# Fitting an antibody to an acidic, partly hydrophobic surface

How can an antibody cover hydrophobic side chains while satisfying the charges beside them? This site on the glycine cleavage system H protein of Leptospira biflexa serovar Patoc mixes valines, alanines and a phenylalanine with several carboxylates and a lysine. All structures and outcomes here are inferred from computational predictions, not measured.

Target: MADTQAKDGYYYTEKHEWVKVEGDVALIGITDFAQNALGDIVFIDLPKPGKQIKAKDSLGTIESVKAAEDLYSPISGEVVETNATLGSNPQAVNAEPFDTWMVKLKNIQTSELGGLLTAAQYKEYVSKLD

Starting Fv: VH: QVQLQESGPGLVKPSETLSLTCTVSGFSLSSYRVHWVRQAPGKGLEWLGVILNDEDTEYNTPFTSRLTISVDTSKNQFSLKLSSVTAADTAVYYCARDEGGALDHWGQGTLVTVSS VL: EIVLTQSPDFQSVTPKEKVTITCRASQSISRILHWYQQKPDQSPKLLIKHASESASGIPSRFSGSGSGTDFTLTINSLEAEDAATYYCQQRKEAPFTFGQGTKLEIK

Backbone model:
């Protein structure tokens, strides 16, 4: 729990998105740092299945009682599925940010992971954001 | 049934502190947040602030030095205090529930007049 | 701070007509805009959330559209009971500002 700023094996952006690759698909969510900065999440707007996404494209928005932030894709791919439970229970992201994926992509290019932060690099990055 | 009701004195003298209470029922304060909004007579709506907990509040910029919003979950109550009031603070004050980012239920409002 | 500008400020309307009210944001707010109706001496009532989703119990004649900076509330066949002031509100960032309001009156 105290070490959940980042999960080993995930990749990260400087905008606090994570990517987990499972087989030939990628799962995308936001980090514990991001959910904590947002506060209580009340609404999440995600793309429709079938949408083609390029790395750094907008995937949608995450709204809290304090702010709304854009969600950006760490990698390119096609939206296969969005996490349907977030329509009725968006606060699952607050409770379990690394276990609560938001968007699933297929047809990904794993070479794009090289431009992302590892868990260790992300922890270092976050430590400097005071 | 979701209900919010504002209460407090209708008349406050200039330079004093305006103090209001919003009493809620029909929902859990652990699951939903409540915002304060006011409306001067004949004017539009003005968002004042929201509280998540005792240490985490968001206030509209012109009110940051004068406004205190607090919550007492054991009493299902929110409080608003606005210090150093002037005639410009005369308004109907509303509390409203945040559901999914929108204010889906509002109290009836209470008029506070600032007059000597 | 994000400024919301509504048009028109005031409109005199005839029952059964289609009425369009606009709200323009000073910067992009995606679809994070809500519409409220306020009848005289009443509290505001949520009509439309996230630009286009009807709130519970709202008549189908009310609809919303838009994204980015330009948003529209449409009343397809105005009823006399729709005489009210209409407000947009953004929730993209605090302070969560309202538009100045659009007042509709029946001719």
């Amino acid at each position: 729990m105290a070490d959940t700023q980042a999960k080993d094996g995930y990749y990260y952006t400087e905008k606090h998105e994570w990517v987990k690759v499972e087989g030939d698909v990628a799962l995308i969510g936001i980090t514990d740092f991001a959910q904590n900065a947002l506060g209580d999440i009340v609404f999440i707007d995600l793309p429709k299945p079938g949408k083609q996404i390029k790395a750094k494209d907008s995937l949608g928005t995450i709204e809290s009682v304090k702010a709304a932030e854009d969600l950006y894709s760490p990698i390119s791919g096609e939206v296969v599925e969005t996490n349907a439970t977030l329509g009725s229970n968006p606060q699952a992201v607050n409770a379990e940010p690394f276990d609560t994926w938001m968007v699933k992509l297929k047809n990904i290019q794993t070479s794009e992971l090289g431009g992302l932060l590892t868990a260790a690099q992300y922890k270092e990055y976050v430590s400097k954001l005071d | 049934q979701v209900q919010l009701q504002e209460s407090g004195p209708g008349l406050v003298k200039p330079s004093e502190t305006l103090s209001l209470t919003c009493t809620v029922s029909g929902f859990s304060l652990s699951s939903y947040r409540v915002h304060w909004v006011r409306q001067a007579p004949g004017k539009g709506l003005e968002w004042l602030g929201v509280i998540l907990n005792d240490e985490d509040t968001e206030y509209n910029t012109p009110f940051t030095s004068r406004l205190t919003i607090s919550v007492d979950t054991s009493k299902n109550q929110f409080s608003l205090k606005l210090s150093s009031v002037t005639a410009a603070d005369t308004a109907v004050y509303y509390c409203a529930r945040d559901e999914g980012g929108a204010l889906d239920h509002w109290g009836q409002g209470t008029l506070v007049t600032v007059s000597s | 701070e994000i400024v919301l500008t509504q048009s028109p400020d005031f409109q005199s309307v005839t029952p059964k007509e289609k009425v369009t009210i606009t709200c323009r944001a000073s910067q992009s707010i995606s679809r994070i805009l809500h519409w409220y109706q306020q009848k005289p001496d009443q509290s505001p009532k949520l009509l439309i959330k996230h630009a286009s989703e009807s709130a519970s119990g709202i008549p189908s004649r009310f609809s919303g559209s838009g994204s980015g900076t330009d948003f529209t509330l449409t009343i397809n066949s105005l009823e006399a009971e729709d005489a009210a002031t209409y407000y947009c509100q953004q929730r993209k960032e605090a302070p969560f500002t309202f538009g100045q309001g659009t007042k509709l009156e029946i001719k």

Binder residues are marked HC (heavy chain) or LC (light chain); unmarked residues are the target's. Numbering is sequential along each chain. Each trial modifies the baseline, the best design so far.

## Trial 1

Problem: HC Asn53 has no steady partner, and LC Ile32 rests on Glu63. Do HC p.Asn53Tyr and LC p.Ile32Phe improve or worsen predicted binding?

Solution: They improve it slightly, and both are kept. The pose shifts, sacrificing salt bridges to Asp40 and Lys66. HC Tyr53 finds no steady partner, but LC Phe32 spans Thr61, Ala68, Glu69 and Asp70, a patch that may suit a flat ring.

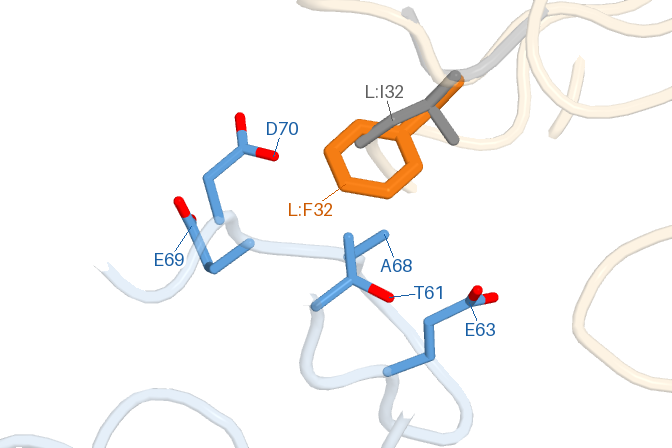
LC p.Ile32Phe, old side chain gray and new orange, with target Thr61, Glu63 and Ala68 to Asp70 in blue. In every panel, a dashed line is a polar contact in that particular model; the text goes by what most predictions agree on, which may be fewer bonds.

## Trial 2

Problem: LC Phe32 covers that patch, while LC Glu93 grazes Lys66 and Ala67. True or false: LC p.Phe32Val with LC p.Glu93Gln strengthens predicted binding.

Solution: False; modelled binding weakens, so the baseline stands. In a shifted pose, LC Val32 meets Glu63 and Ala68, and LC Gln93 lacks steady contact. Valine probably covers too little.

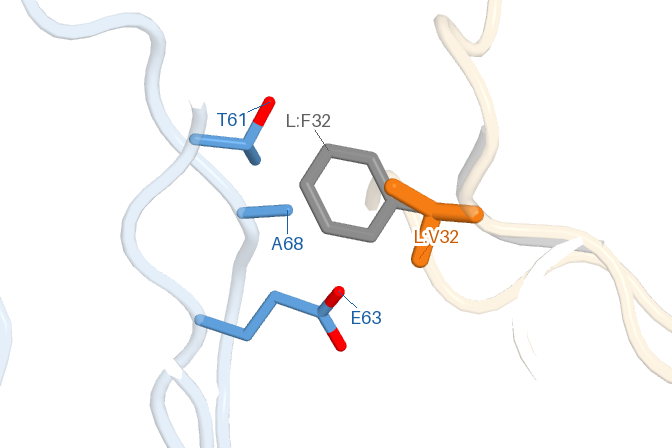
LC p.Phe32Val beside Thr61, Glu63 and Ala68.

## Trial 3

Problem: HC Leu52 lies against Val42 and Val65, HC Asp56 sits near Asp40, and LC Glu93 grazes Lys66 and Ala67. Are HC p.Leu52Ile, HC p.Asp56Ser and LC p.Glu93Gln harmful or helpful?

Solution: Slightly helpful, as computed; all are kept. HC Ile52 and LC Gln93 retain their predecessors' contacts. HC Ser56 brushes Asp40 and Val65, possibly relieving repulsion between carboxylates.

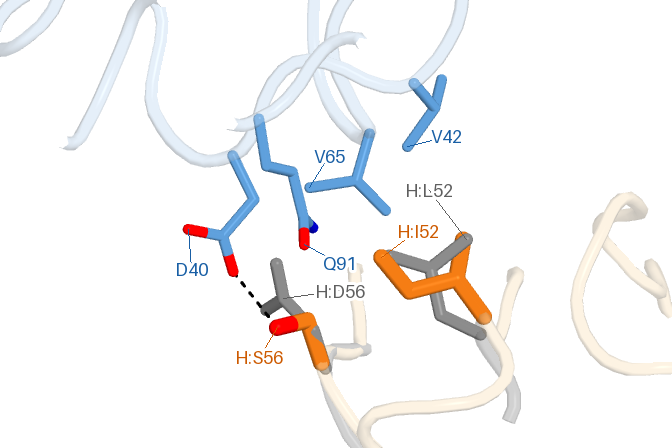
HC p.Leu52Ile and p.Asp56Ser near Asp40, Val42 and Val65.

## Trial 4

Problem: HC Asp54, near Asp40, hydrogen-bonds to Gln91. LC Lys92 bonds to Ala68's backbone and forms a salt bridge with Glu69; LC Phe96 rests on Lys66. Would a variant with HC p.Asp54Lys, LC p.Lys92Asn and LC p.Phe96Leu outcompete the baseline?

Solution: No, it is predicted to lose heavily and is dropped. No reliable pose emerges, so the loss cannot be assigned to one change.

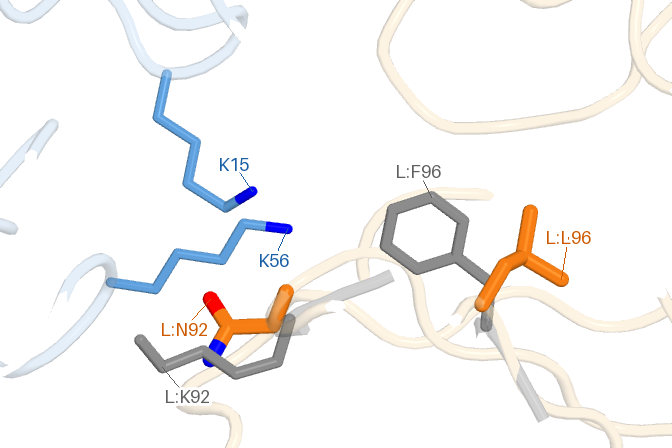
LC p.Lys92Asn and p.Phe96Leu with target Lys15 and Lys56.

## Trial 5

Problem: LC Phe32 covers its patch, LC His50 grazes Glu63, and LC Lys92 holds Ala68 and Glu69. Do LC p.Phe32Gln, p.His50Asn and p.Lys92Ile improve or worsen predicted binding?

Solution: They worsen it greatly, and none is kept. The binder cannot be placed with confidence, perhaps because ring and salt bridge disappear together.

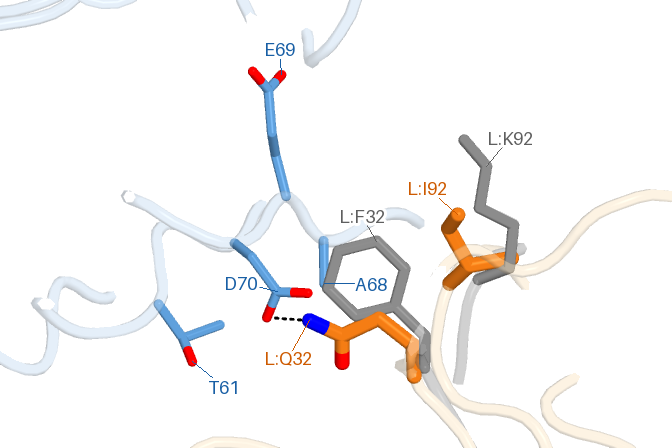
LC p.Phe32Gln and p.Lys92Ile with Thr61 and Ala68 to Asp70.

## Trial 6

Problem: LC Ser30 hydrogen-bonds to Asp70, part of the patch under LC Phe32. True or false: LC p.Ser30Lys with LC p.Phe32Ser strengthens predicted binding.

Solution: False; computed binding is far weaker, and the baseline stays. The pose is uncertain, but added positive charge apparently cannot replace the ring and hydrogen bond.

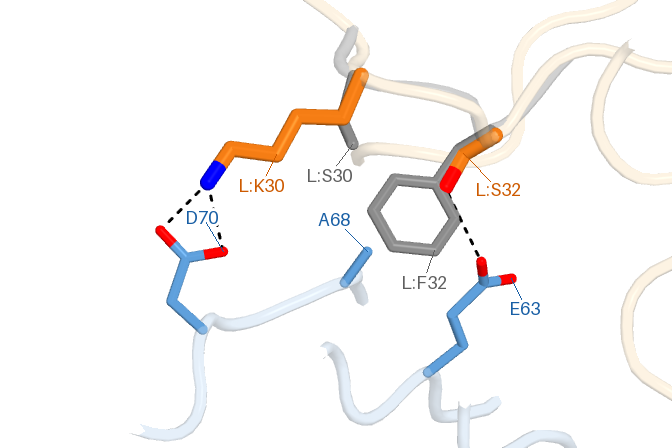
LC p.Phe32Ser and p.Ser30Lys with Glu63, Ala68 and Asp70.

## Trial 7

Problem: HC Ser56 brushes Asp40 and Val65; LC Gln93 brushes Lys66 and Ala67. Are HC p.Ser56Gly and LC p.Gln93Ala harmful or helpful?

Solution: Harmful in the prediction, so both are discarded. LC Ala93 keeps the faint contacts, HC Gly56 has no steady ones, and packing on Val42, Lys66 and Asp70 is traded for other contacts. Glycine may loosen its loop.

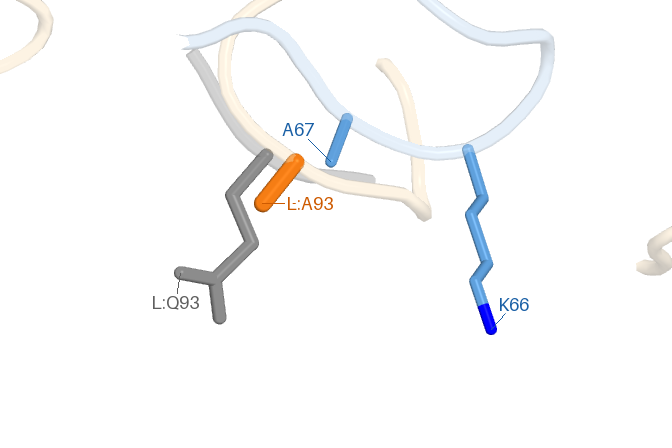
LC p.Gln93Ala beside Lys66 and Ala67.

## Trial 8

Problem: HC Ile52 meets Val42 and Val65, LC Phe32 covers its patch, and LC Gln93 skims Lys66 and Ala67. Would reverting them through HC p.Ile52Leu, LC p.Phe32Ile and LC p.Gln93Glu beat the baseline?

Solution: No, the variant is expected to lose badly and is rejected. It has no dependable pose. Since HC Leu52 and LC Glu93 are tolerated in trial 1, the missing ring is the likeliest cause.

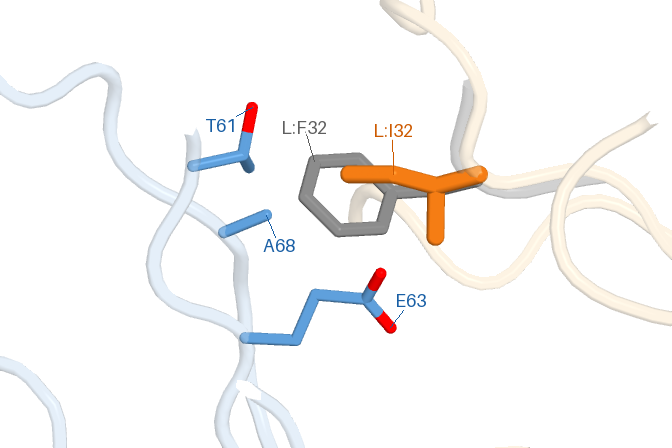
LC p.Phe32Ile with Thr61, Glu63 and Ala68.

## Trial 9

Problem: LC Arg31 grazes Thr61; LC Arg91 forms a salt bridge with Glu63 and hydrogen-bonds to Ser64's backbone. Do LC p.Arg31Asn and p.Arg91Ser improve or worsen predicted binding?

Solution: Neither; they look neutral, and the baseline remains. LC Asn31 skims Asp70, and LC Ser91 skims Ala67 and Ala68. The salt bridge may be dispensable, or new HC packing around Val65 may compensate.

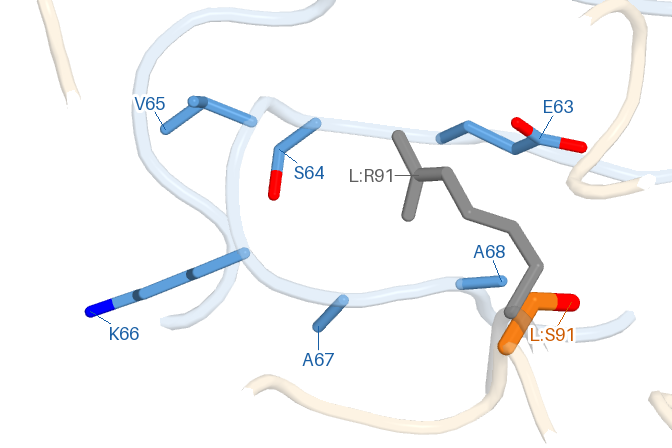
LC p.Arg91Ser beside Glu63 to Ala68.

## Trial 10

Problem: HC Arg33 rests on Val42 and pairs with Glu63; HC Gly100 scarcely reaches Phe43 and Glu63. True or false: HC p.Arg33Ile with HC p.Gly100Ser strengthens predicted binding.

Solution: True, modelled binding improves, and both are kept. HC Ile33 retains Val42 without the salt bridge, while HC Ser100 settles against Phe43. Compact side chains seem to suit this hydrophobic pair.

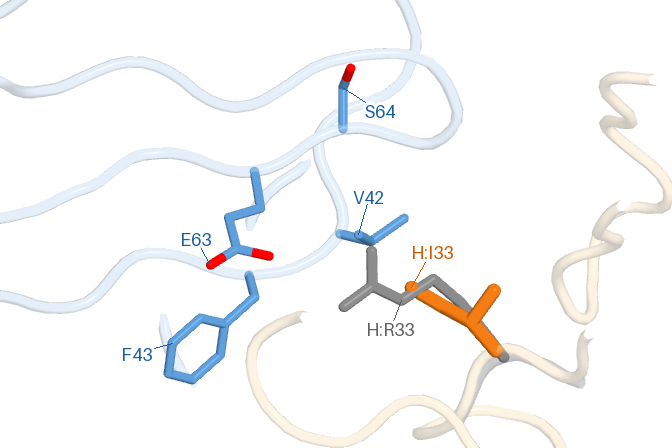
HC p.Arg33Ile near Val42, Phe43 and Glu63.

## Trial 11

Problem: HC Ile33 contacts Val42, and HC Ser100 contacts Phe43. Are HC p.Ile33Phe and p.Ser100Asn harmful or helpful?

Solution: Very harmful, as modelled; neither is kept. HC Phe33 reaches Val42, Ser64 and Val65, but HC Asn100 only brushes Phe43 and nearby residues. HC hydrogen bonds to Asp40 and Gln91 vanish, suggesting that the bulk displaces a neighbouring loop.

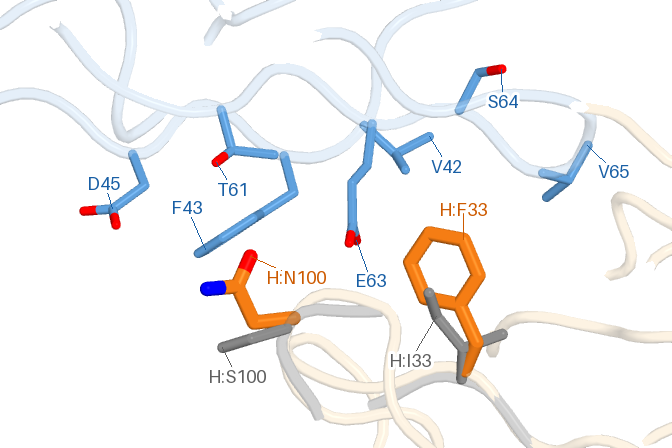
HC p.Ile33Phe and p.Ser100Asn near Val42, Phe43, Ser64 and Val65.

## Trial 12

Problem: LC Phe32 covers its patch, and LC Lys92 holds Ala68 and Glu69. Would LC p.Phe32Tyr with LC p.Lys92Ile outcompete the baseline?

Solution: No, the pair is predicted to lose and is dropped. LC Tyr32 adds hydrogen bonds to Asp70 and Glu69's backbone, and LC Ile92 keeps the backbone pairing with Ala68. Salt bridges to Glu69 and Glu63 disappear, however; given trial 9, the former probably matters more.

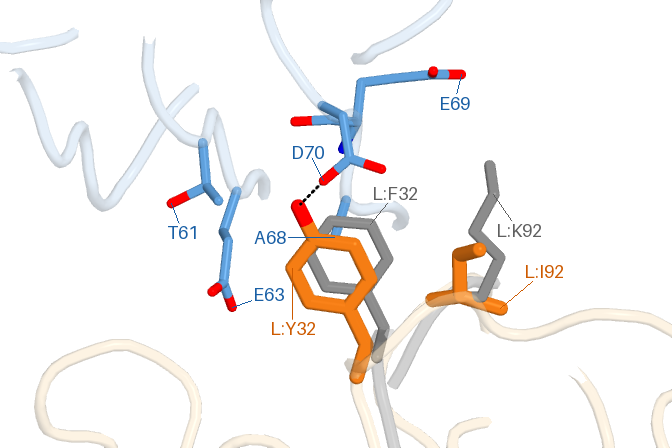
LC p.Phe32Tyr and p.Lys92Ile near Thr61, Glu63 and Ala68 to Asp70.

## Trial 13

Problem: HC Ile52 lies against Asp40 and Val42; HC Glu55 has no steady partner. Do HC p.Ile52Leu and p.Glu55Gly improve or worsen predicted binding?

Solution: Neither, so the baseline stands. HC Leu52 adds Val65, while a hydrogen bond to Gln91 and the Glu63 salt bridge lapse. Either hydrophobic isomer seems to fit.

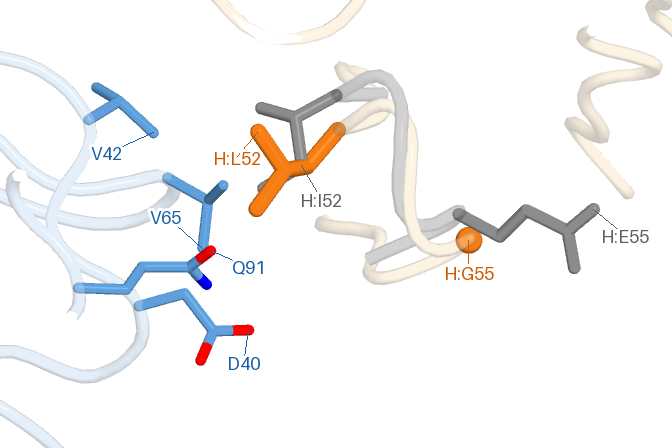
HC p.Ile52Leu and p.Glu55Gly near Asp40, Val42, Val65 and Gln91.

## Trial 14

Problem: HC Ser100 meets Phe43, and LC Lys92 holds Ala68 and Glu69. True or false: HC p.Ser100Trp with LC p.Lys92Phe strengthens predicted binding.

Solution: False; computed binding weakens, and both are discarded. HC Trp100 spreads over Phe43, Ile44 and Asp45, and LC Phe92 keeps the backbone pairing. Extra packing apparently fails to repay the lost Glu69 and Glu63 salt bridges.

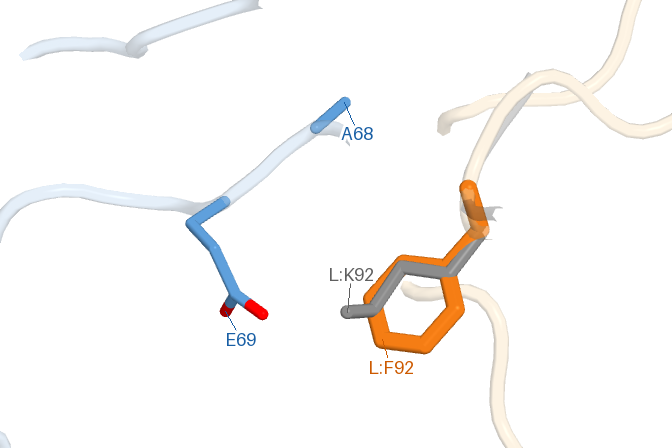
LC p.Lys92Phe beside Ala68 and Glu69.

## Trial 15

Problem: LC Arg31 lightly touches Thr61 and Asp70. Is LC p.Arg31Lys harmful or helpful?

Solution: Helpful in the prediction, and it is kept. LC Lys31 preserves the charge and merely grazes Thr61, so the contacts do not explain the gain.

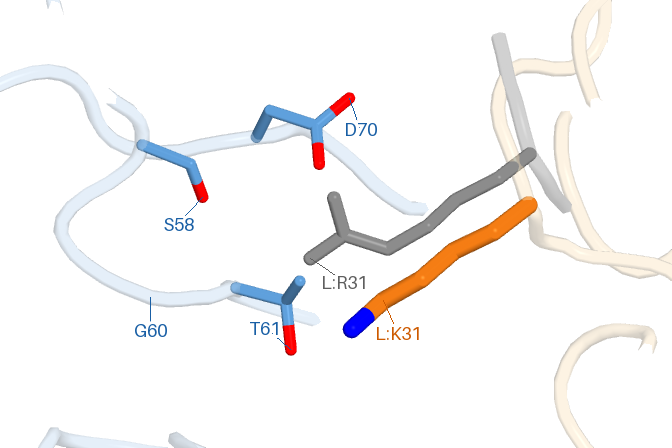
LC p.Arg31Lys near Ser58, Gly60, Thr61 and Asp70.

## What this target wants

Trial 15 gives the best design, predicted to bind far better than the start: VH: QVQLQESGPGLVKPSETLSLTCTVSGFSLSSYIVHWVRQAPGKGLEWLGVIIYDESTEYNTPFTSRLTISVDTSKNQFSLKLSSVTAADTAVYYCARDESGALDHWGQGTLVTVSS VL: EIVLTQSPDFQSVTPKEKVTITCRASQSISKFLHWYQQKPDQSPKLLIKHASESASGIPSRFSGSGSGTDFTLTINSLEAEDAATYYCQQRKQAPFTFGQGTKLEIK

It carries HC p.Arg33Ile, p.Leu52Ile, p.Asn53Tyr, p.Asp56Ser and p.Gly100Ser, with LC p.Arg31Lys, p.Ile32Phe and p.Glu93Gln.

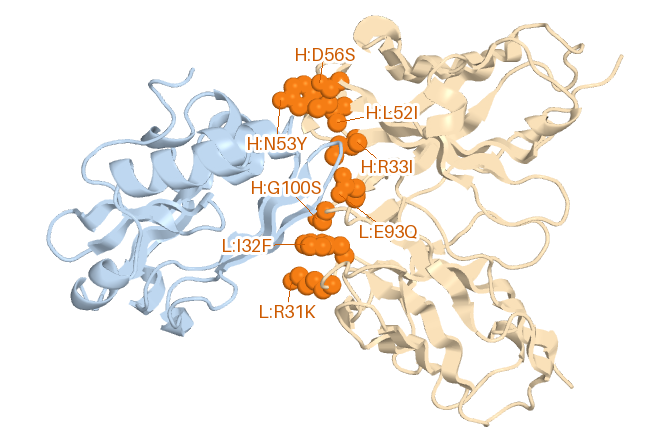
The final complex, target pale blue and binder pale orange, with changed side chains as orange spheres.

Because most changes come in groups, individual preferences remain inferences. The predictions favor aliphatic side chains at HC 33 and 52 over the Val42 and Val65 surface, a small serine at HC 100 against Phe43, and a neutral hydrogen-bond donor at HC 56 beside Asp40. They also favor phenylalanine at LC 32 and lysine at LC 92, pairing with Ala68's backbone and Glu69's charge. In the final model, LC Phe96 covers Val65 and Lys66, HC Tyr53 and HC Asp54 hydrogen-bond to Gln91, and LC Ser30 does so to Asp70.

The predictions disfavor combinations that remove the LC 32 ring, neutralize LC 92, or add bulk at HC 33 and 100, even when new contacts appear.